Client: Which surface of the target does this nanobody cover? The target is a ParE-like toxin from a type II toxin-antitoxin system of Caenispirillum bisanense.

Target sequence: MTHLVALPRFQKAAKKMRPAEKAALHDAIRAVVADPAVGDMKVGDLAGTRVHKYRYQATQMLLAYSVSDDGGTITLQAIGTHENFYRDLKRD

Starting nanobody: QVQLQESGGGLVQPGGSLRLSCAASGTIADILVLGWYRQAPGKERELVASIWDNGSAKYAESVEGRFTISRDNVKNTLYLQMNSLKPEDTAMYYCRDVIIDSWGQGTQVTVSS

A model of the two together, with the target as the first chain:
């Protein structure tokens, strides 16, 4: 039922991932699709963006996404690590 | 990275059937979401059907009930069964790994009297 859209920033990052890293990303995407509210809703300049945190080995990864008003489309926006992720997301 | 290659296109009469195949150089079981897209002359590429690794599928309204997407992880192949074909189905058909935006080269489907 859910339509999945991936933005160029997300796709560029995903394309560079090694197989094990991509497998962790796929599990994170499955969690988002199973419960689109799982990510923390952001406010201010990032209103409408949710961020789901997941682990890959010792690293905490962040998956930015949005959900359409009818809940039918999830847009994958970006992947990154914690500290500079929000700053970079705001700049774009 | 995984390369995708479509086959099975051709010329068919209205009401006919075709089955498209998409072979992957890697393992398709490792691809989360695969899709079939089509582009008719002068039009933008449009989604026809998509399928998740768990078998969940979604179809464009224009093809629902006539087309069936499937993946066979044993044969390492994505399929599109196209039944009750219409002239408006004429297009170049592409398979795609949606997550990394990797496309095949396409296979032509022409539905004509």
């Amino acid at each position: 039922m859910t339509h999945l859209v991936a933005l160029p920033r997300f796709q560029k990052a995903a394309k560079k991932m090694r197989p094990a890293e991509k497998a962790a990303l796929h599990d994170a995407i499955r969690a988002v699709v199973a419960d689109p509210a799982v990510g923390d809703m952001k406010v201010g300049d990032l209103a409408g963006t949710r961020v789901h945190k997941y682990r890959y080995q010792a690293t905490q990864m962040l998956l930015a996404y949005s959900v359409s008003d009818d809940g039918g489309t999830i847009t994958l926006q970006a992947i990154g690590t914690h500290e500079n992720f929000y700053r970079d997301l705001k700049r774009d | 990275q995984v390369q995708l290659q479509e086959s099975g296109g051709g010329l068919v009469q209205p009401g006919g059937s075709l089955r498209l195949s998409c072979a992957a150089s890697g393992t398709i079981a490792d691809i989360l979401v695969l899709g079939w897209y089509r582009q008719a002359p002068g039009k933008e590429r449009e989604l026809v059907a998509s399928i998740w690794d768990n078998g969940s599928a979604k179809y464009a309204e224009s093809v629902e009930g006539r087309f069936t997407i499937s993946r066979d992880n044993v044969k390492n192949t994505l399929y599109l069964q196209m039944n009750s074909l219409k002239p408006e189905d004429t297009a170049m058909y592409y398979c795609r790994d949606v997550i990394i935006d990797s496309w095949g080269q396409g296979t032509q489907v022409t539905v004509s009297s």

Consultant: It covers the target's N-terminal strand and the helical faces bearing F10 to K15 and H26 to V33. The structures and binding outcomes we discuss are all computed, and none is an experimental measurement. Numbering runs sequentially along each chain, without an antibody scheme. Mutations are always in the binder, and each trial is compared with the parent sequence, the best design up to that point.

Client: In CDR3, I100 rests against target A14 and K15, and D101 against Q11. What does I100T/D101N do?

Consultant: It comes out behind in the prediction. T100 keeps K15 but loses A14, while N101 stays beside Q11. The lost hydrophobic contact or the lost charge could be responsible.

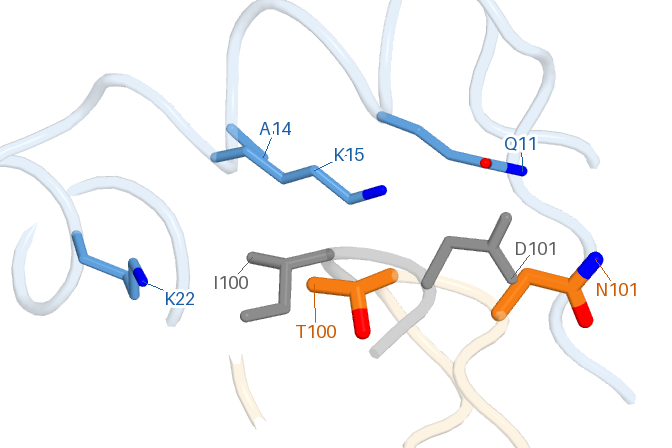
I100T/D101N near target Q11, A14 and K15, with old side chains gray, new ones orange and target residues blue. In every panel, a dashed line is a polar contact in that particular model; some don't hold up in repeat predictions, and the text doesn't count them.

Client: L32 in CDR1 lies against target H26, I29 and R30, and I99 against F10. What about L32I/I99Y?

Consultant: The calculation disfavors it. I32 loses R30. Y99 touches F10 and A14 and hydrogen bonds to H26 and, through its backbone, Q11. The pose shifts toward new contacts with target M1 and H3, while binder V98 and I100 lose their partners. The tyrosine may be too large for the original fit.

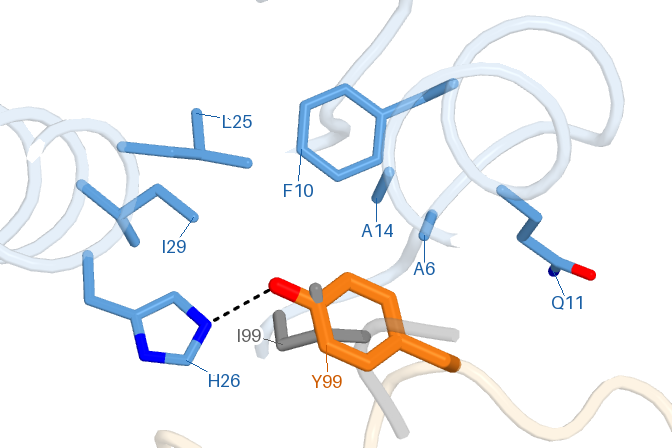
I99Y among target F10, Q11, A14 and H26.

Client: And D53W/I100W? D53 in CDR2 forms a salt bridge with target R30, and I100 contacts A14 and K15.

Consultant: It underperforms badly in silico, and no reliable binding arrangement emerges. Removing a charge pair while adding bulky rings plausibly spoils the fit.

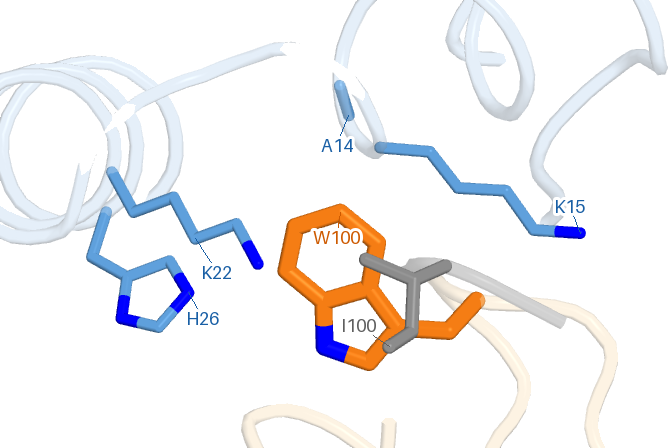
I100W with target A14, K15, K22 and H26.

Client: K58 touches target H3, and D101 touches Q11. How does K58P/D101G fare?

Consultant: It is predicted to strengthen binding and becomes the parent sequence. P58 meets target M1, T2 and H3, and binder S56 now reaches M1. G101 has no stable contact. Proline may offer a compact, rigid surface to the target's N-terminus, while glycine may let CDR3 settle.

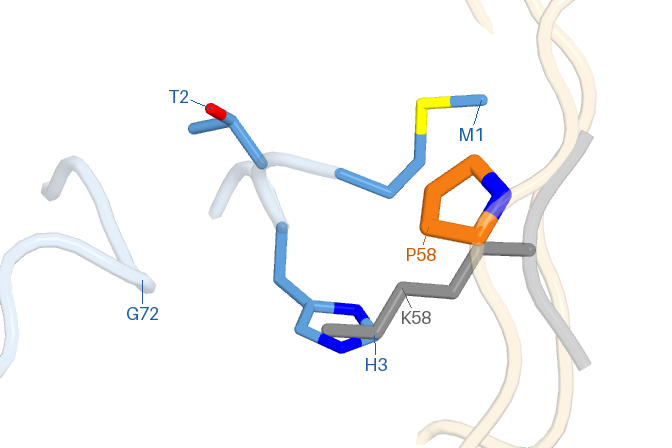
K58P beside target M1, T2 and H3.

Client: What about S56N/I100T, with S56 against target M1 and I100 against A14 and K15?

Consultant: This pair comes out ahead in the prediction and is carried forward. N56 retains M1 and T100 retains only K15, so the contacts do not explain the gain. I100T also appeared in the first trial, which suggests that its effect depends on, or is outweighed by, accompanying mutations.

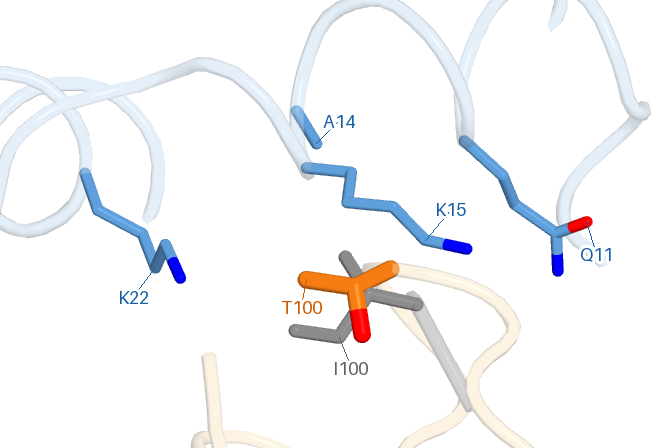
I100T near target Q11, A14 and K15.

Client: I99 sits on target F10, and G101 only grazes Q11. What happens with I99V/G101Y?

Consultant: It is predicted to weaken binding greatly. V99 touches F10 and I29, Y101 leans on Q11, and binder Q1 hydrogen bonds to K15. However, binder W52 loses I29 and P58 loses H3. Changes in CDR3 may be unseating CDR2.

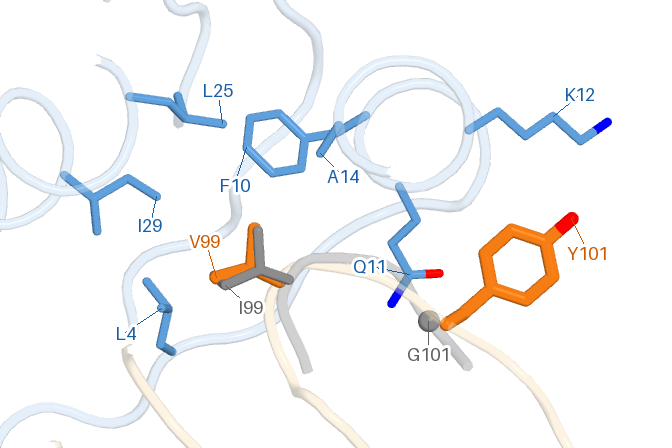
I99V/G101Y with target F10, Q11 and I29.

Client: Y59 hardly reaches target H3, while T100 contacts K15. How about Y59F/T100G?

Consultant: The calculation strongly disfavors it. F59 remains marginal, and G100 has no lasting contact. Position 100 probably needs a side chain against the helix, although losing the tyrosine hydroxyl could also matter.

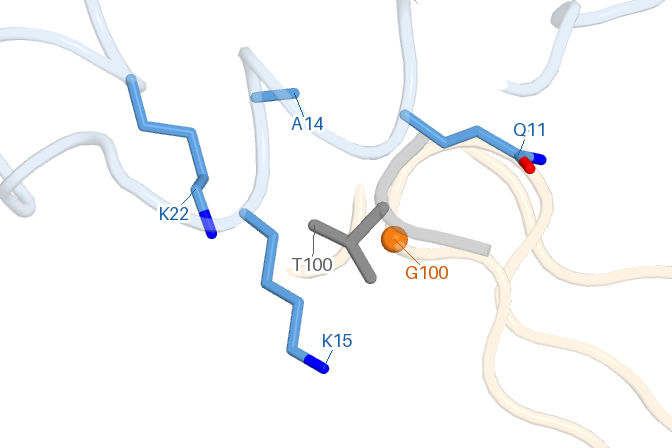
T100G near target A14 and K15.

Client: P58 lies against target M1 and H3, and G101 brushes Q11. What does P58K/G101N give?

Consultant: It falls far behind in the prediction. K58 keeps both partners and N101 touches Q11, but binder R96 loses a hydrogen bond to Q11. With so much retained, the backbone preferences of proline and glycine may be what is missing.

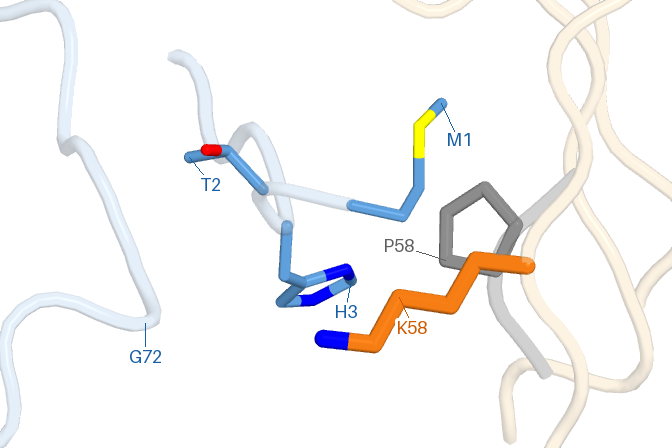
P58K beside target M1, T2 and H3.

Client: The backbone of V98 hydrogen bonds to target Q11, and I99 contacts F10. What about V98M/I99E?

Consultant: That is predicted to be very harmful. Binder positions 98 and 96 both lose their bonds to Q11. E99 touches F10 and A14 and hydrogen bonds to H26, and binder W52 gains a bond to the T2 backbone. Those gains may not repay the cost of stripping water from a carboxylate beside F10.

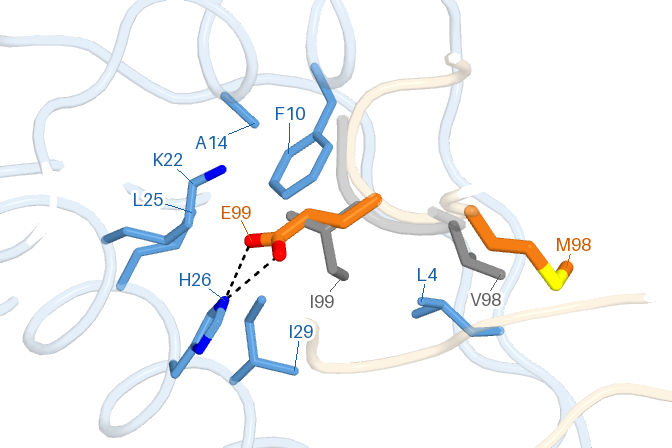
V98M/I99E with target L4, F10, A14 and H26.

Client: R96 hydrogen bonds to target Q11, and S102 skims K15. How does R96N/S102N do?

Consultant: It outperforms the parent sequence in silico and replaces it. N96 has no persistent contact, and N102 still only skims K15. Nearby, I99 gains target I29 as W52 loses it, and T100 gains A14. G101 also has a backbone hydrogen bond to K15 in this design. The benefit seems indirect, perhaps a better-seated CDR3.

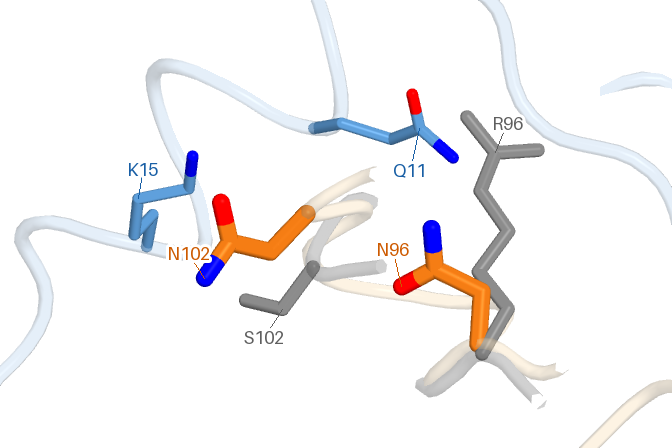
R96N/S102N near target Q11 and K15.

Client: What about P58N/G101N, given P58 against target M1 and H3, and the G101 backbone bond to K15?

Consultant: The calculation disfavors it. N58 keeps M1 and bonds to the T2 backbone but loses H3. N101 touches Q11 in place of the K15 bond. Binder L32 also loses R30, and I99 loses I29, so the helical face appears less snugly covered.

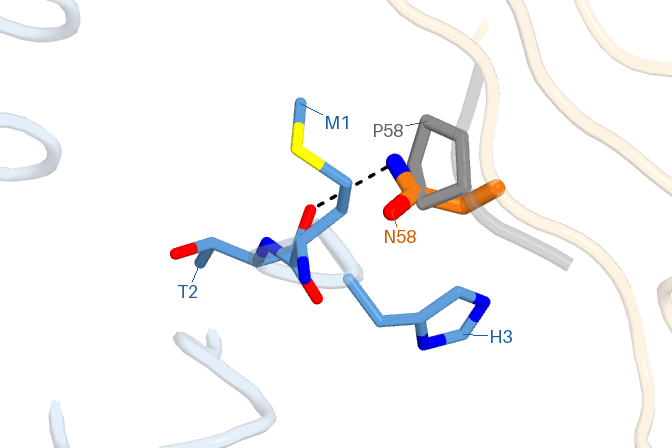
P58N beside target M1, T2 and H3.

Client: T100 contacts target A14 and K15, and G101 has that bond to K15. And T100H/G101R?

Consultant: It underperforms by a wide margin in silico. H100 touches A14 and K22 and hydrogen bonds to H26 and the A14 backbone. R101 bonds to Q11 and the A6 backbone. Both leave K15, so these larger residues may pull the loop from a better placement, despite the new bonds.

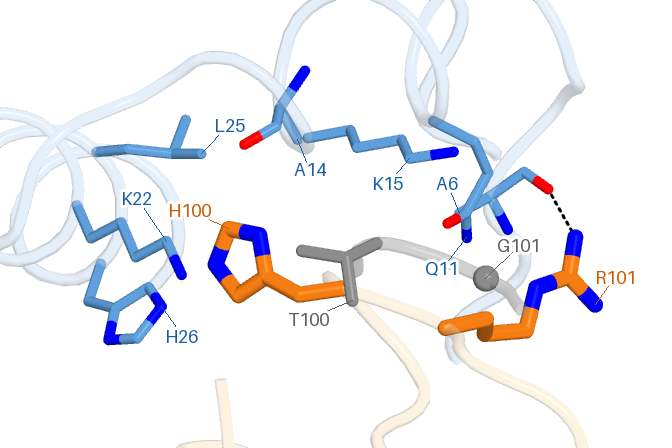
T100H/G101R with target A6, Q11, A14, K22 and H26.

Client: Binder D30 has only a glancing contact with target H26, as A57 does with M1. What does D30E/A57T change?

Consultant: It is predicted to be harmless, with no clear benefit, so the parent sequence stays. Both new residues remain at the fringe, where modest changes probably matter little.

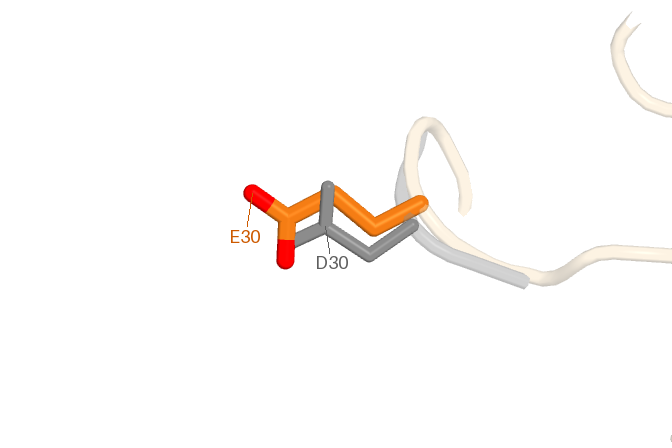
D30E, with no target residue close enough to be drawn.

Client: N56 touches target M1, and I99 lies against F10 and I29. How about N56D/I99D?

Consultant: It is predicted to weaken binding sharply. D56 keeps M1. D99 keeps F10, forms a salt bridge with K22 and hydrogen bonds to H26, but loses I29. Binder N96 gains a bond to Q11, while T100 loses A14. As with glutamate, polar partners seem unable to compensate for charge in a largely hydrophobic site.

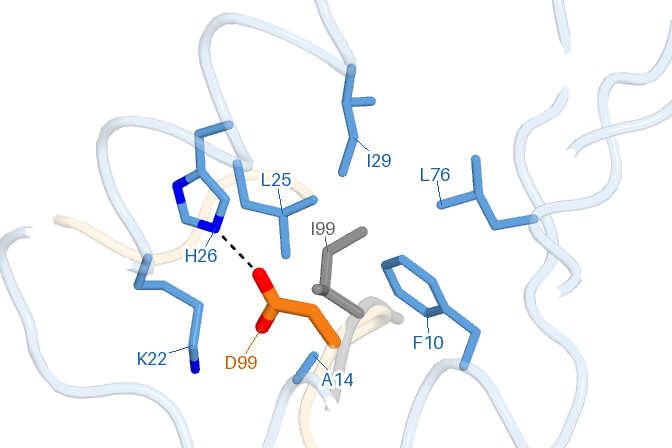
I99D among target F10, K22, H26 and I29.

Client: D97 has no stable target contact, and V98 bonds to Q11 through its backbone. What of D97Q/V98E?

Consultant: The calculation strongly disfavors it. Q97 still has no regular partner. E98 keeps the Q11 bond, lies along target L4, V5 and A6, and bonds to the A6 backbone. A charge may suit that nonpolar stretch poorly, or D97 may help shape the loop.

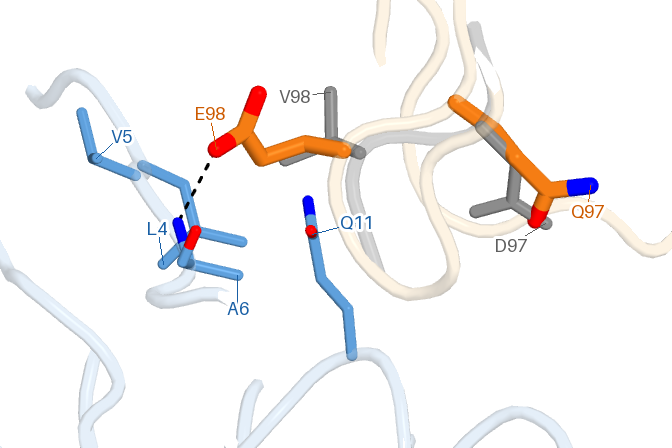
D97Q/V98E with target L4, V5, A6 and Q11.

Client: What happens with D53S/P58L, where D53 pairs with target R30 and P58 meets M1 and H3?

Consultant: It comes out far behind in the prediction. S53 scarcely reaches R30, while L58 keeps both partners and binder N102 gains a bond to K15. The missing salt bridge is a likely cause, though losing proline may contribute.

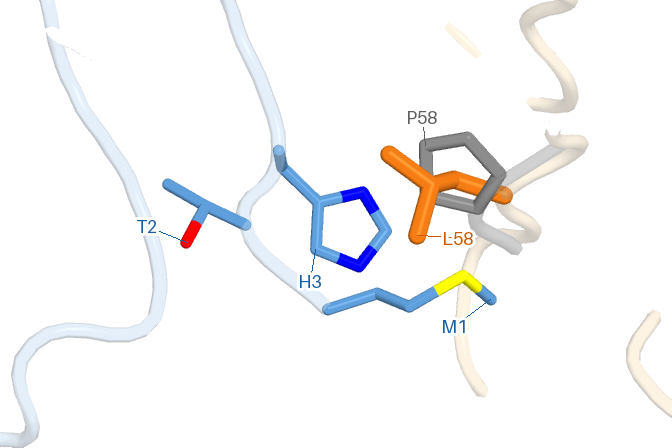
P58L beside target M1, T2 and H3.

Client: Y59 grazes target H3, and V98 has its backbone bond to Q11. And Y59E/V98M?

Consultant: It is predicted to be harmful. E59 stays peripheral and M98 keeps the bond, but target I29 passes from binder I99 to W52. That could reflect a small displacement of CDR3, although the contacts explain little here.

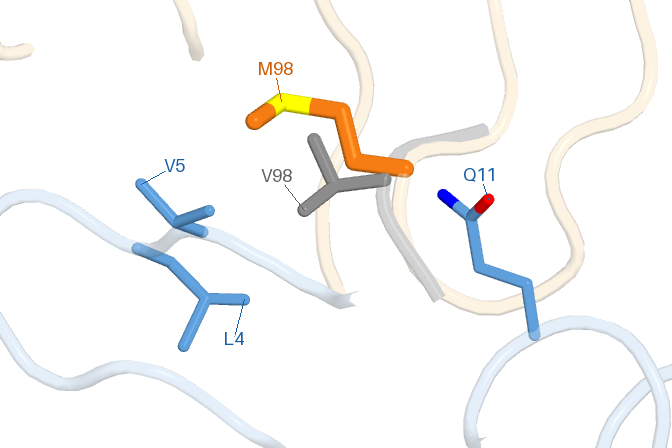
V98M near target L4, V5 and Q11.

Client: L32 rests on target H26, I29 and R30, and A57 brushes M1. What about L32K/A57P?

Consultant: It underperforms severely in silico, with no dependable pose. Lysine would put a positive charge by hydrophobic I29 and positive R30, and proline could distort CDR2. Either might be enough.

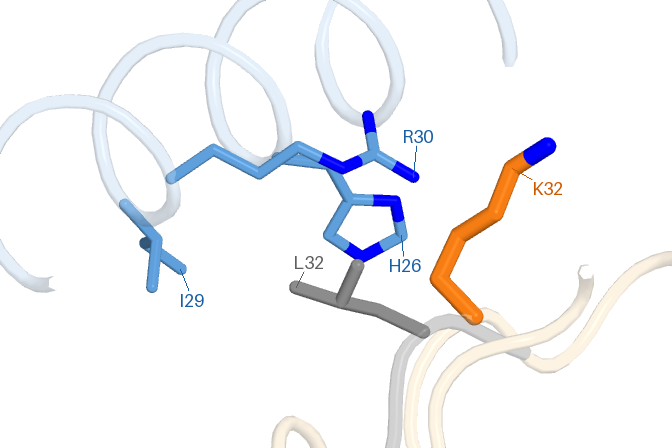
L32K with target H26, I29 and R30.

Client: Which design is best overall?

Consultant: The one combining K58P/D101G, S56N/I100T and R96N/S102N. It comes out far ahead of the start in the prediction, with a confidently modelled interface.

Final nanobody: QVQLQESGGGLVQPGGSLRLSCAASGTIADILVLGWYRQAPGKERELVASIWDNGNAPYAESVEGRFTISRDNVKNTLYLQMNSLKPEDTAMYYCNDVITGNWGQGTQVTVSS

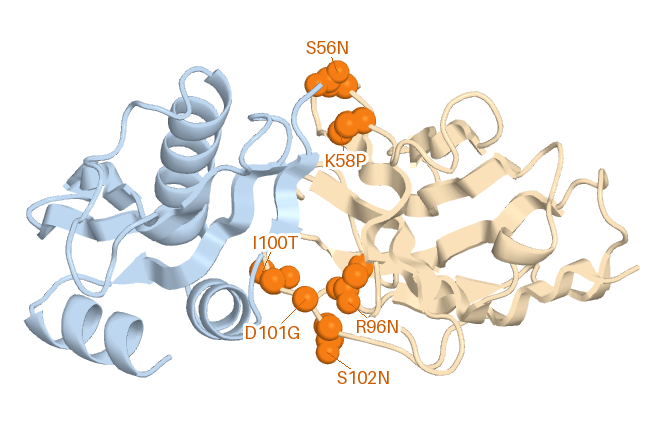
The whole final complex, with the target pale blue, the binder pale orange and side chains that differ from the start as orange spheres.

Client: What does this target want from a binder?

Consultant: Because the mutations came in pairs, individual roles are inferences. The predictions favor hydrophobic side chains at the center: binder L32 against target H26, I29 and R30, I99 against F10 and I29, and W52, which was never varied, against L4 and V33. Acidic D53 complements target R30, while N56 and rigid P58 cover the N-terminus. In CDR3, they favor compact V98, T100 and G101, with backbone bonds to target Q11 and K15, threonine against A14 and K15, and asparagines at 96 and 102.

They argue against charge at binder positions 32, 98 and 99, bulky residues at 99 to 101, removing the side chain at 100, and giving up D53 or P58. Extra hydrogen bonds and salt bridges repeatedly fail to improve predicted binding, so the calculations favor preserving the close hydrophobic fit over adding polar contacts.